The starting design was a 124-residue nanobody that set all three CDR loops against a helix and the neighbouring strands and loops of its target, a Staphylococcus protein containing a phosphoribosylglycinamide synthetase C domain. All structures and binding effects here are computed predictions, not experimental results.

Target sequence: DDVVVGVMLASKGYPGSYAKGTKVAGFELNDTYFVSGLRKEDDAFVTSGGRVILALGKGATIEDAQKVAYNNVEKIKSDNLFYRHDIGNKALNK

Starting nanobody: QVQLQESGGGLVQAGGSLRLSCAASGRTDDIYRMGWFRQAPGKEREFVATVIVPIGKTVYADFVKGRFTLSRDNAKNMVYLQMNSLKPEDTAVYYCGATEGINGPNNPKKYDYWGQGTQVTVSS

Computed backbone of the complex, before any changes:
Amino acid sequence: DDVVVGVMLASKGYPGSYAKGTKVAGFELNDTYFVSGLRKEDDAFVTSGGRVILALGKGATIEDAQKVAYNNVEKIKSDNLFYRHDIGNKALNK
Amino acid sequence: QVQLQESGGGLVQAGGSLRLSCAASGRTDDIYRMGWFRQAPGKEREFVATVIVPIGKTVYADFVKGRFTLSRDNAKNMVYLQMNSLKPEDTAVYYCGATEGINGPNNPKKYDYWGQGTQVTVSS
């Protein structure tokens, strides 16, 4: 009955040329975040691909779920991740 | 690309009000955050107010203290800054900035697009 919305964050420049190895922090490995193009390097996570991390939000409506998802995006600390509107709603409603 | 155009600056007496406007055009669909910065002569550009575009969440600099209100017209890709109770120290060039990145709201170096600026002068 709850709606789940995902916001996909990508490396700046994707799908074109983009840097790899940029640090990403502020998230926890839990049910809220799904990592894709990240790898662990020493004590930090760094980018290893174009599509990097999916932040999820859950709520009674799409609007509520979106607000939660973007609040979870705000917890992520990165110099090189970008929001892509065209891939931000790919979670469970596909 | 994104183009930003500010308007609404001018000369106003202390205690007065101005409303700044910023129109965004071009490839605006991926703008994550948009807002206002200012720069006085001899100082660095400083954060004033921004909004997370997809959800309308606003963040204000501490010095605003409720005097400024940021609002949006999504249909027109417009962002407004209503400035009330203006003080001489608010005198600056006000810039509209926009970014696709998720970086923190107060760092002008993380903004991808800028307007030309609009002068606000508050006389005592």

Numbering runs sequentially along each chain and follows no antibody scheme. On the target helix, binder Y32, R33 and I52 gathered around E74, while binder P54 and I55 lay against Y70. Binder I102 sat among the hydrophobic target residues L9, V73, I76 and L81. Binder D30, K110 and D112 formed salt bridges with target R84, D79 and K12, respectively. Each variant was built on and compared with the baseline, the best design up to that point.

## Variant 1: R33Y, I52A, K110P

Together, R33Y, I52A and K110P were predicted to weaken binding greatly. They removed the charges that paired with target E74 and D79 and shortened a side chain resting on E74. The variant could not be placed reliably on the target, and no one edit could be blamed.

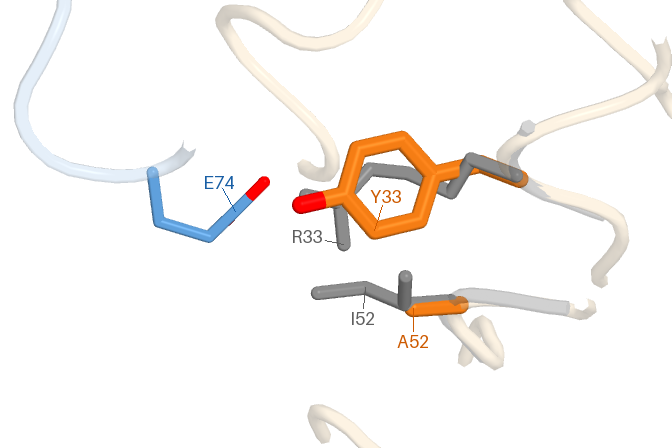
R33Y and I52A are overlaid on the earlier pose near target E74, with old side chains gray, new ones orange and target residues blue. Each close-up shows one of several predicted models, with close polar atoms joined by dashes; only those that persist from model to model count as bonds in the text.

## Variant 2: D30L, Y32F, I102Y

The combination of D30L, Y32F and I102Y was predicted to be severely damaging. It removed the carboxylate facing target R84 and H85 and the hydroxyl available to E74, and put a bulky ring where isoleucine had fitted. Without a dependable pose, the new contacts were unknown.

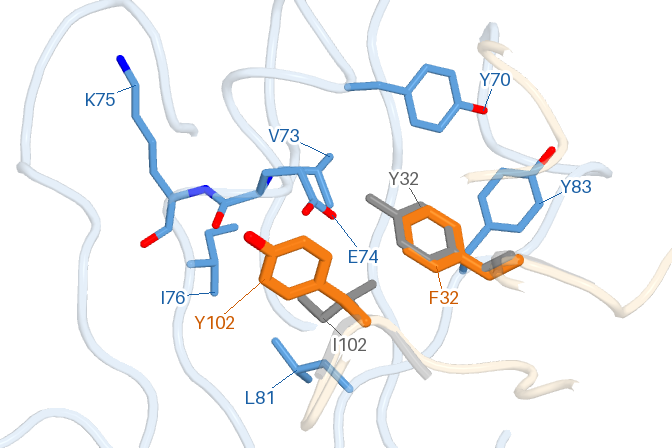
I102Y and Y32F are overlaid on the earlier pose beside target Y70, V73, E74, I76, L81 and Y83.

## Variant 3: D30N

D30N was predicted to be tolerated, with no real gain, and was not kept. The neutral amide gave up the salt bridge to target R84 but still touched it and hydrogen-bonded to the H85 backbone. The charge therefore seemed dispensable, perhaps because nearby target D86 offset its benefit.

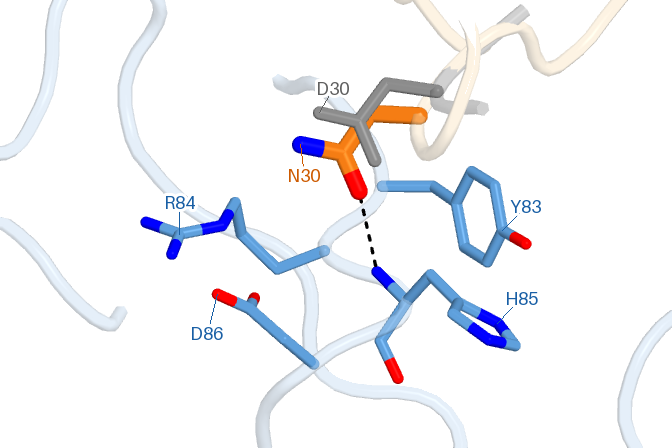
D30N is shown with target Y83, R84, H85 and D86.

## Variant 4: I52P

I52P was predicted to impair binding sharply. Isoleucine had leaned on target E74, and the proline variant had no reliable placement. Proline restricts the backbone and lacks an amide hydrogen, so it may have distorted CDR2.

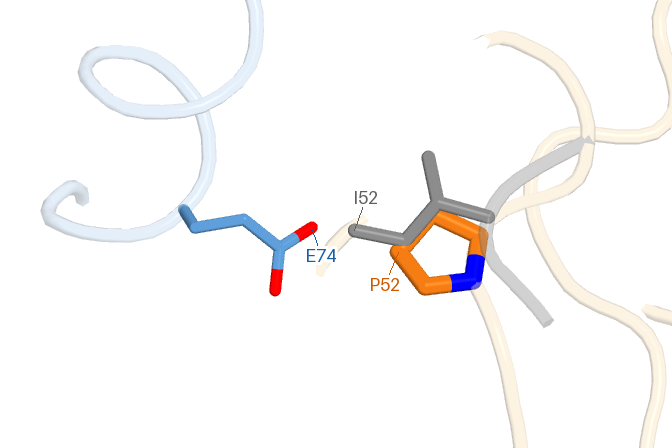
I52P is shown beside target E74.

## Variant 5: D30H, Y32D, I102F

Introducing D30H, Y32D and I102F was predicted to weaken binding substantially. No trustworthy pose emerged. Aspartate in place of the ring beside target E74 could have caused repulsion, and phenylalanine could have crowded target L9, V73 and I76, but neither effect was isolated.

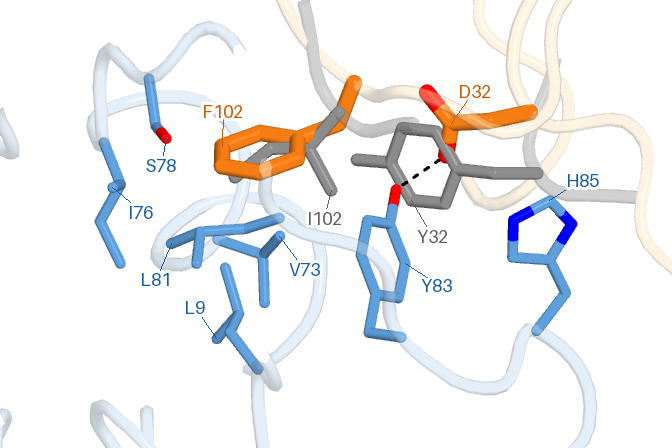
I102F and Y32D appear with target L9, V73, I76, L81 and Y83.

## Variant 6: I31F, I102F, D112L

As a set, I31F, I102F and D112L were predicted to be highly damaging. Binder I31 had only grazed target Y83, whereas I102 was well packed and D112 had paired with target K12. The pose was again uncertain, as in both earlier variants with an aromatic residue at binder position 102.

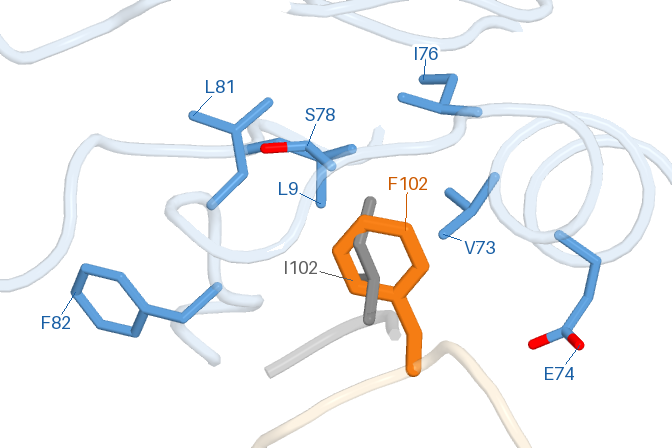
I102F is shown among target L9, V73, I76, L81 and F82.

## Variant 7: D29L, D30S, Y32N

D29L, D30S and Y32N, all in CDR1, were predicted to impair binding severely. They replaced both acids near target R84 and H85 and the ring lying against target Y70, V73 and Y83. Lost packing was a plausible cause, though no reliable complex was available to support it.

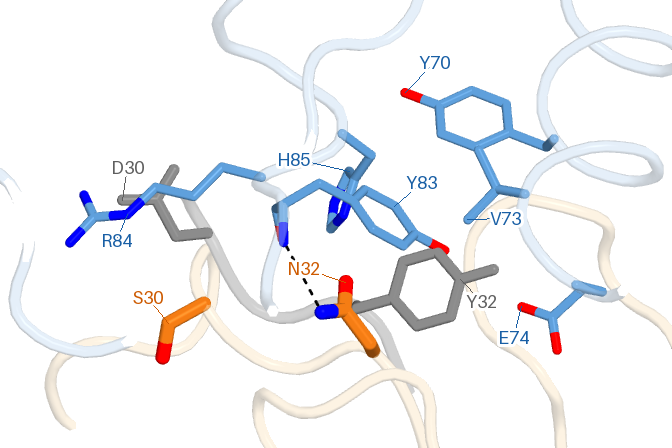
Y32N and D30S appear with target Y70, V73, E74, Y83, R84 and H85.

## Variant 8: Y32L

On its own, Y32L was predicted to weaken binding. Leucine still touched target Y70 and Y83 but lost the contacts with V73 and E74, including the hydrogen bond. This suggested that the site needed the reach and broad face of a ring.

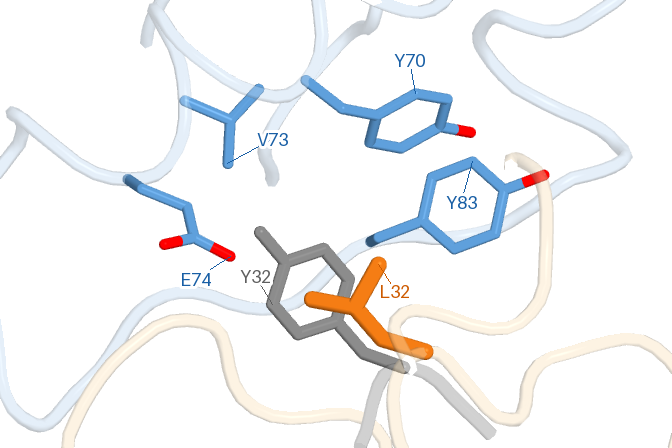
Y32L is shown against target Y70, V73, E74 and Y83.

## Variant 9: D29E

D29E was predicted to leave binding essentially unchanged, and the starting design remained the baseline. The longer acid rested on target H85 as aspartate had, finding no new partner.

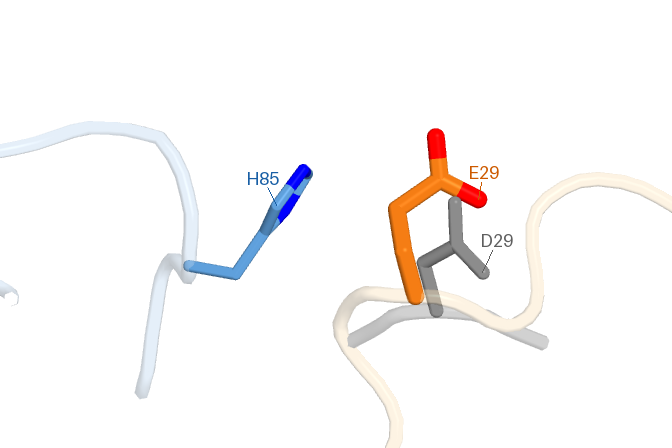
D29E is shown next to target H85.

## Variant 10: I52L

I52L was predicted to strengthen binding and entered the baseline. Leucine kept the contact with target E74, while binder I102 gained one with target F82. Moving the side-chain branch away from the backbone may have eased the fit, although the local contacts did not explain the gain.

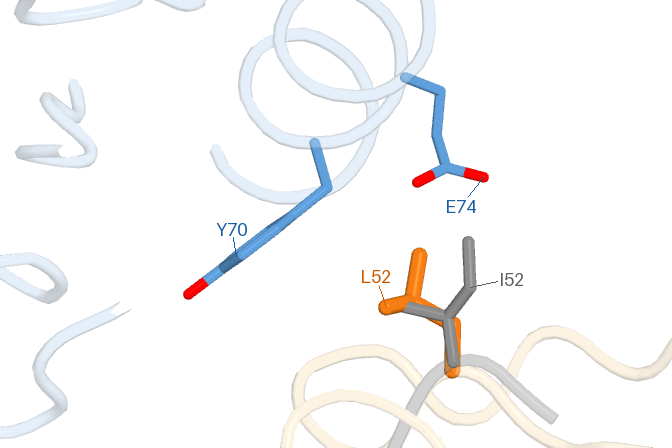
I52L is shown with target Y70 and E74.

## Variant 11: Y32F, R33Y, E100V

Together, Y32F, R33Y and E100V were predicted to improve binding, and all were carried forward. Binder F32 lost the hydrogen bond to target E74 but packed against it, along with Y70, V73 and Y83. Binder Y33 offered E74 a hydrogen bond in place of arginine's salt bridge, and binder K57 took over the charge pairing.

Binder V100 stayed on target F82, a reasonable partner for a nonpolar side chain, without the former backbone hydrogen bond to Y83. Elsewhere, binder D29 gained a backbone hydrogen bond to target Y83 and binder D30 reached F82, while binder I102 lost touch with L81 and F82. No edit could be credited alone, but Y32F and R33Y evidently could be accommodated despite their earlier appearances in damaging sets.

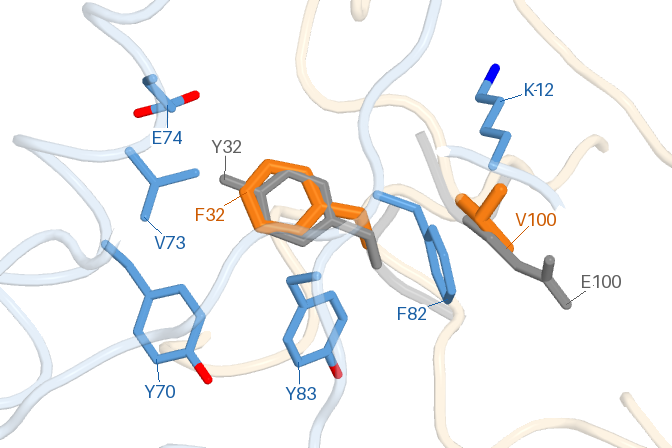
Y32F and E100V appear with target K12, Y70, V73, E74, F82 and Y83.

## Variant 12: G101E

G101E was predicted to be strongly damaging. Glycine had only brushed target K12 and L81, whereas glutamate formed a salt bridge with K12. However, binder D30 lost its contacts with target F82 and the H85 backbone, suggesting that making room for a side chain disturbed the wider fit.

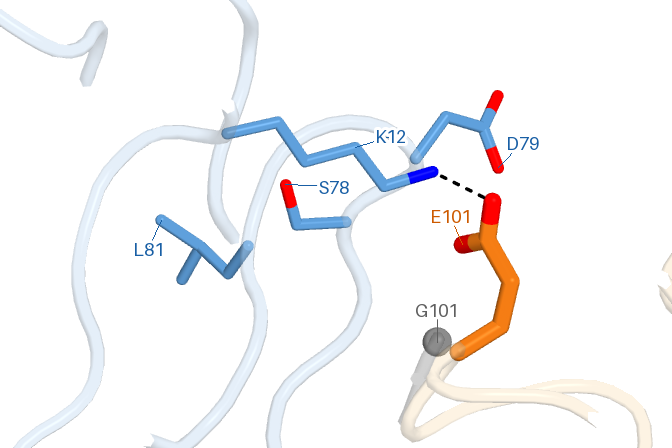
G101E is shown near target K12, S78, D79 and L81.

## Variant 13: D30T

D30T was predicted to be roughly neutral and was not adopted. Threonine kept the contact with target F82 but not those with R84 and H85, and binder D29 also lost its contacts. These polar interactions again appeared to contribute little overall.

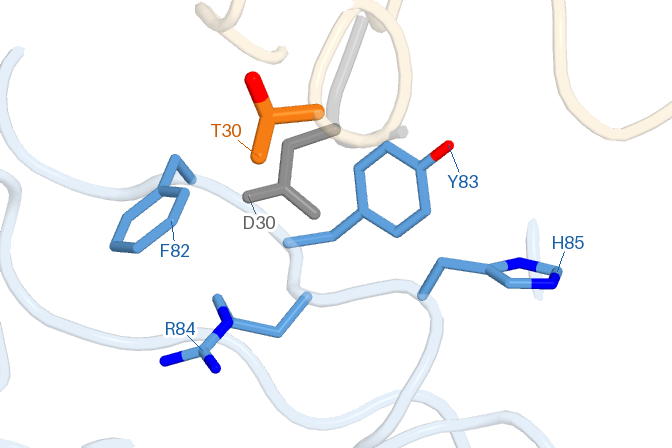
D30T is shown with target F82, Y83, R84 and H85.

## Variant 14: G101R

G101R was predicted to weaken binding greatly. Arginine brought a positive charge close to target K12, where glycine had carried none. Since glutamate had also fared badly, the likelier shared cause was a need for glycine's small size or backbone freedom.

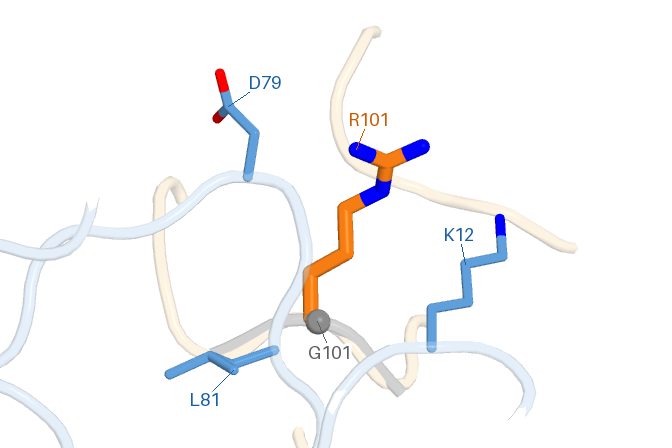
G101R is shown near target K12, D79 and L81.

## Variant 15: L52Y

L52Y was predicted to impair binding heavily. Leucine had fitted against target E74, and with tyrosine the complex could not be modelled with confidence. The ring may have been too large for a spot already shared with binder F32, Y33 and K57.

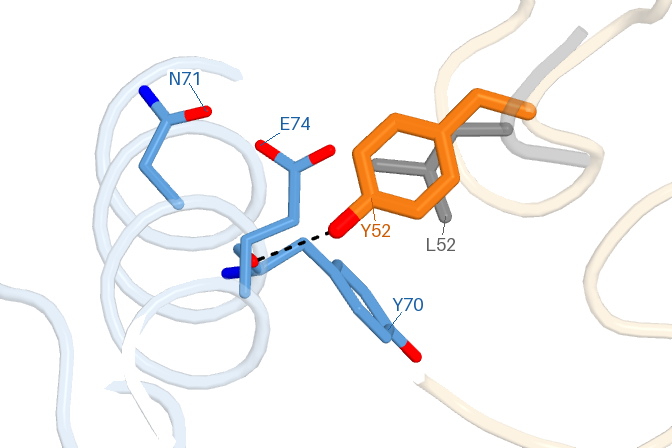
L52Y is shown beside target Y70, N71 and E74.

## Variant 16: N103Y

N103Y was predicted to be damaging. In the baseline, asparagine hydrogen-bonded to the backbone of target I76 and S78, whereas tyrosine only lay against K77 and S78. Binder I102 regained target L81 and F82, but binder F32 lost E74. The added packing apparently did not repay these losses.

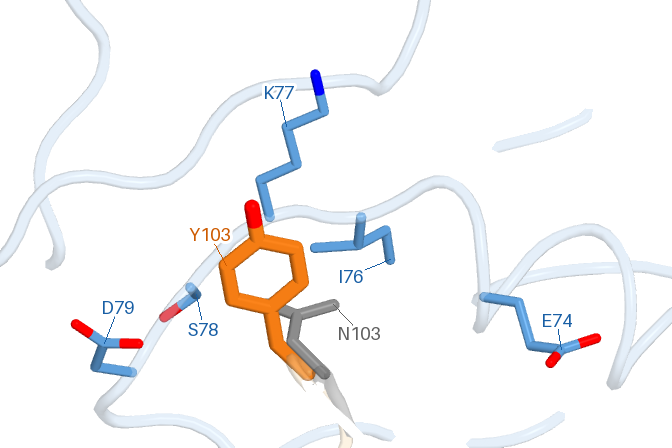
N103Y appears with target E74, I76, K77, S78 and D79.

## Variant 17: D30N

Made on this baseline, D30N was predicted to be advantageous and was kept. Asparagine retained the contact with target F82 but lost the R84 salt bridge and the H85 backbone hydrogen bond, and binder D29 left target H85. Relief of repulsion from target D86 may have helped. The same edit had been neutral in the starting design, so its value probably depended on the intervening edits, after which this position touched F82.

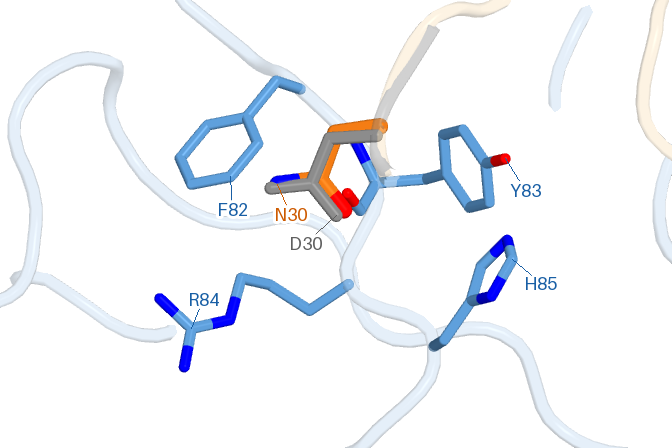
D30N is shown beside target F82, Y83, R84 and H85.

## The resulting design

Variant 17 was the best design overall, carrying D30N, Y32F, R33Y, I52L and E100V. It was predicted to bind far better than the starting nanobody.

Final sequence: QVQLQESGGGLVQAGGSLRLSCAASGRTDNIFYMGWFRQAPGKEREFVATVLVPIGKTVYADFVKGRFTLSRDNAKNMVYLQMNSLKPEDTAVYYCGATVGINGPNNPKKYDYWGQGTQVTVSS

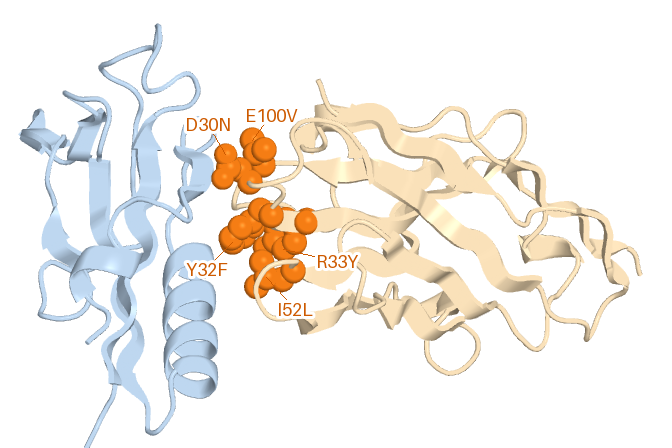
The whole final complex is shown with the target pale blue, the binder pale orange and the side chains that differ from the start as orange spheres.

## What the target wants from a binder

Along the target helix, the predictions favored an aromatic ring at binder position 32, spanning target Y70, V73, E74 and the adjacent Y83, and leucine at binder position 52. In the best design, binder Y33 and K57 supplied polar partners for target E74, while binder P54 and I55, never varied, covered Y70.

In CDR3, the predictions favored glycine at 101 and an asparagine at 103 able to bond to the target backbone. Binder I102 in its hydrophobic site, V100 on target F82 and K110 paired with target D79 also belonged to the best interface, though these positions were only edited in combinations. At binder position 30, a small neutral polar residue did as well as aspartate or better.

The predictions argued against leucine at binder position 32, proline or tyrosine at 52, a long charged side chain at 101, tyrosine at 103 and, less certainly, aromatic residues at 102. Overall, they appeared to reward a close fit more consistently than an extra salt bridge.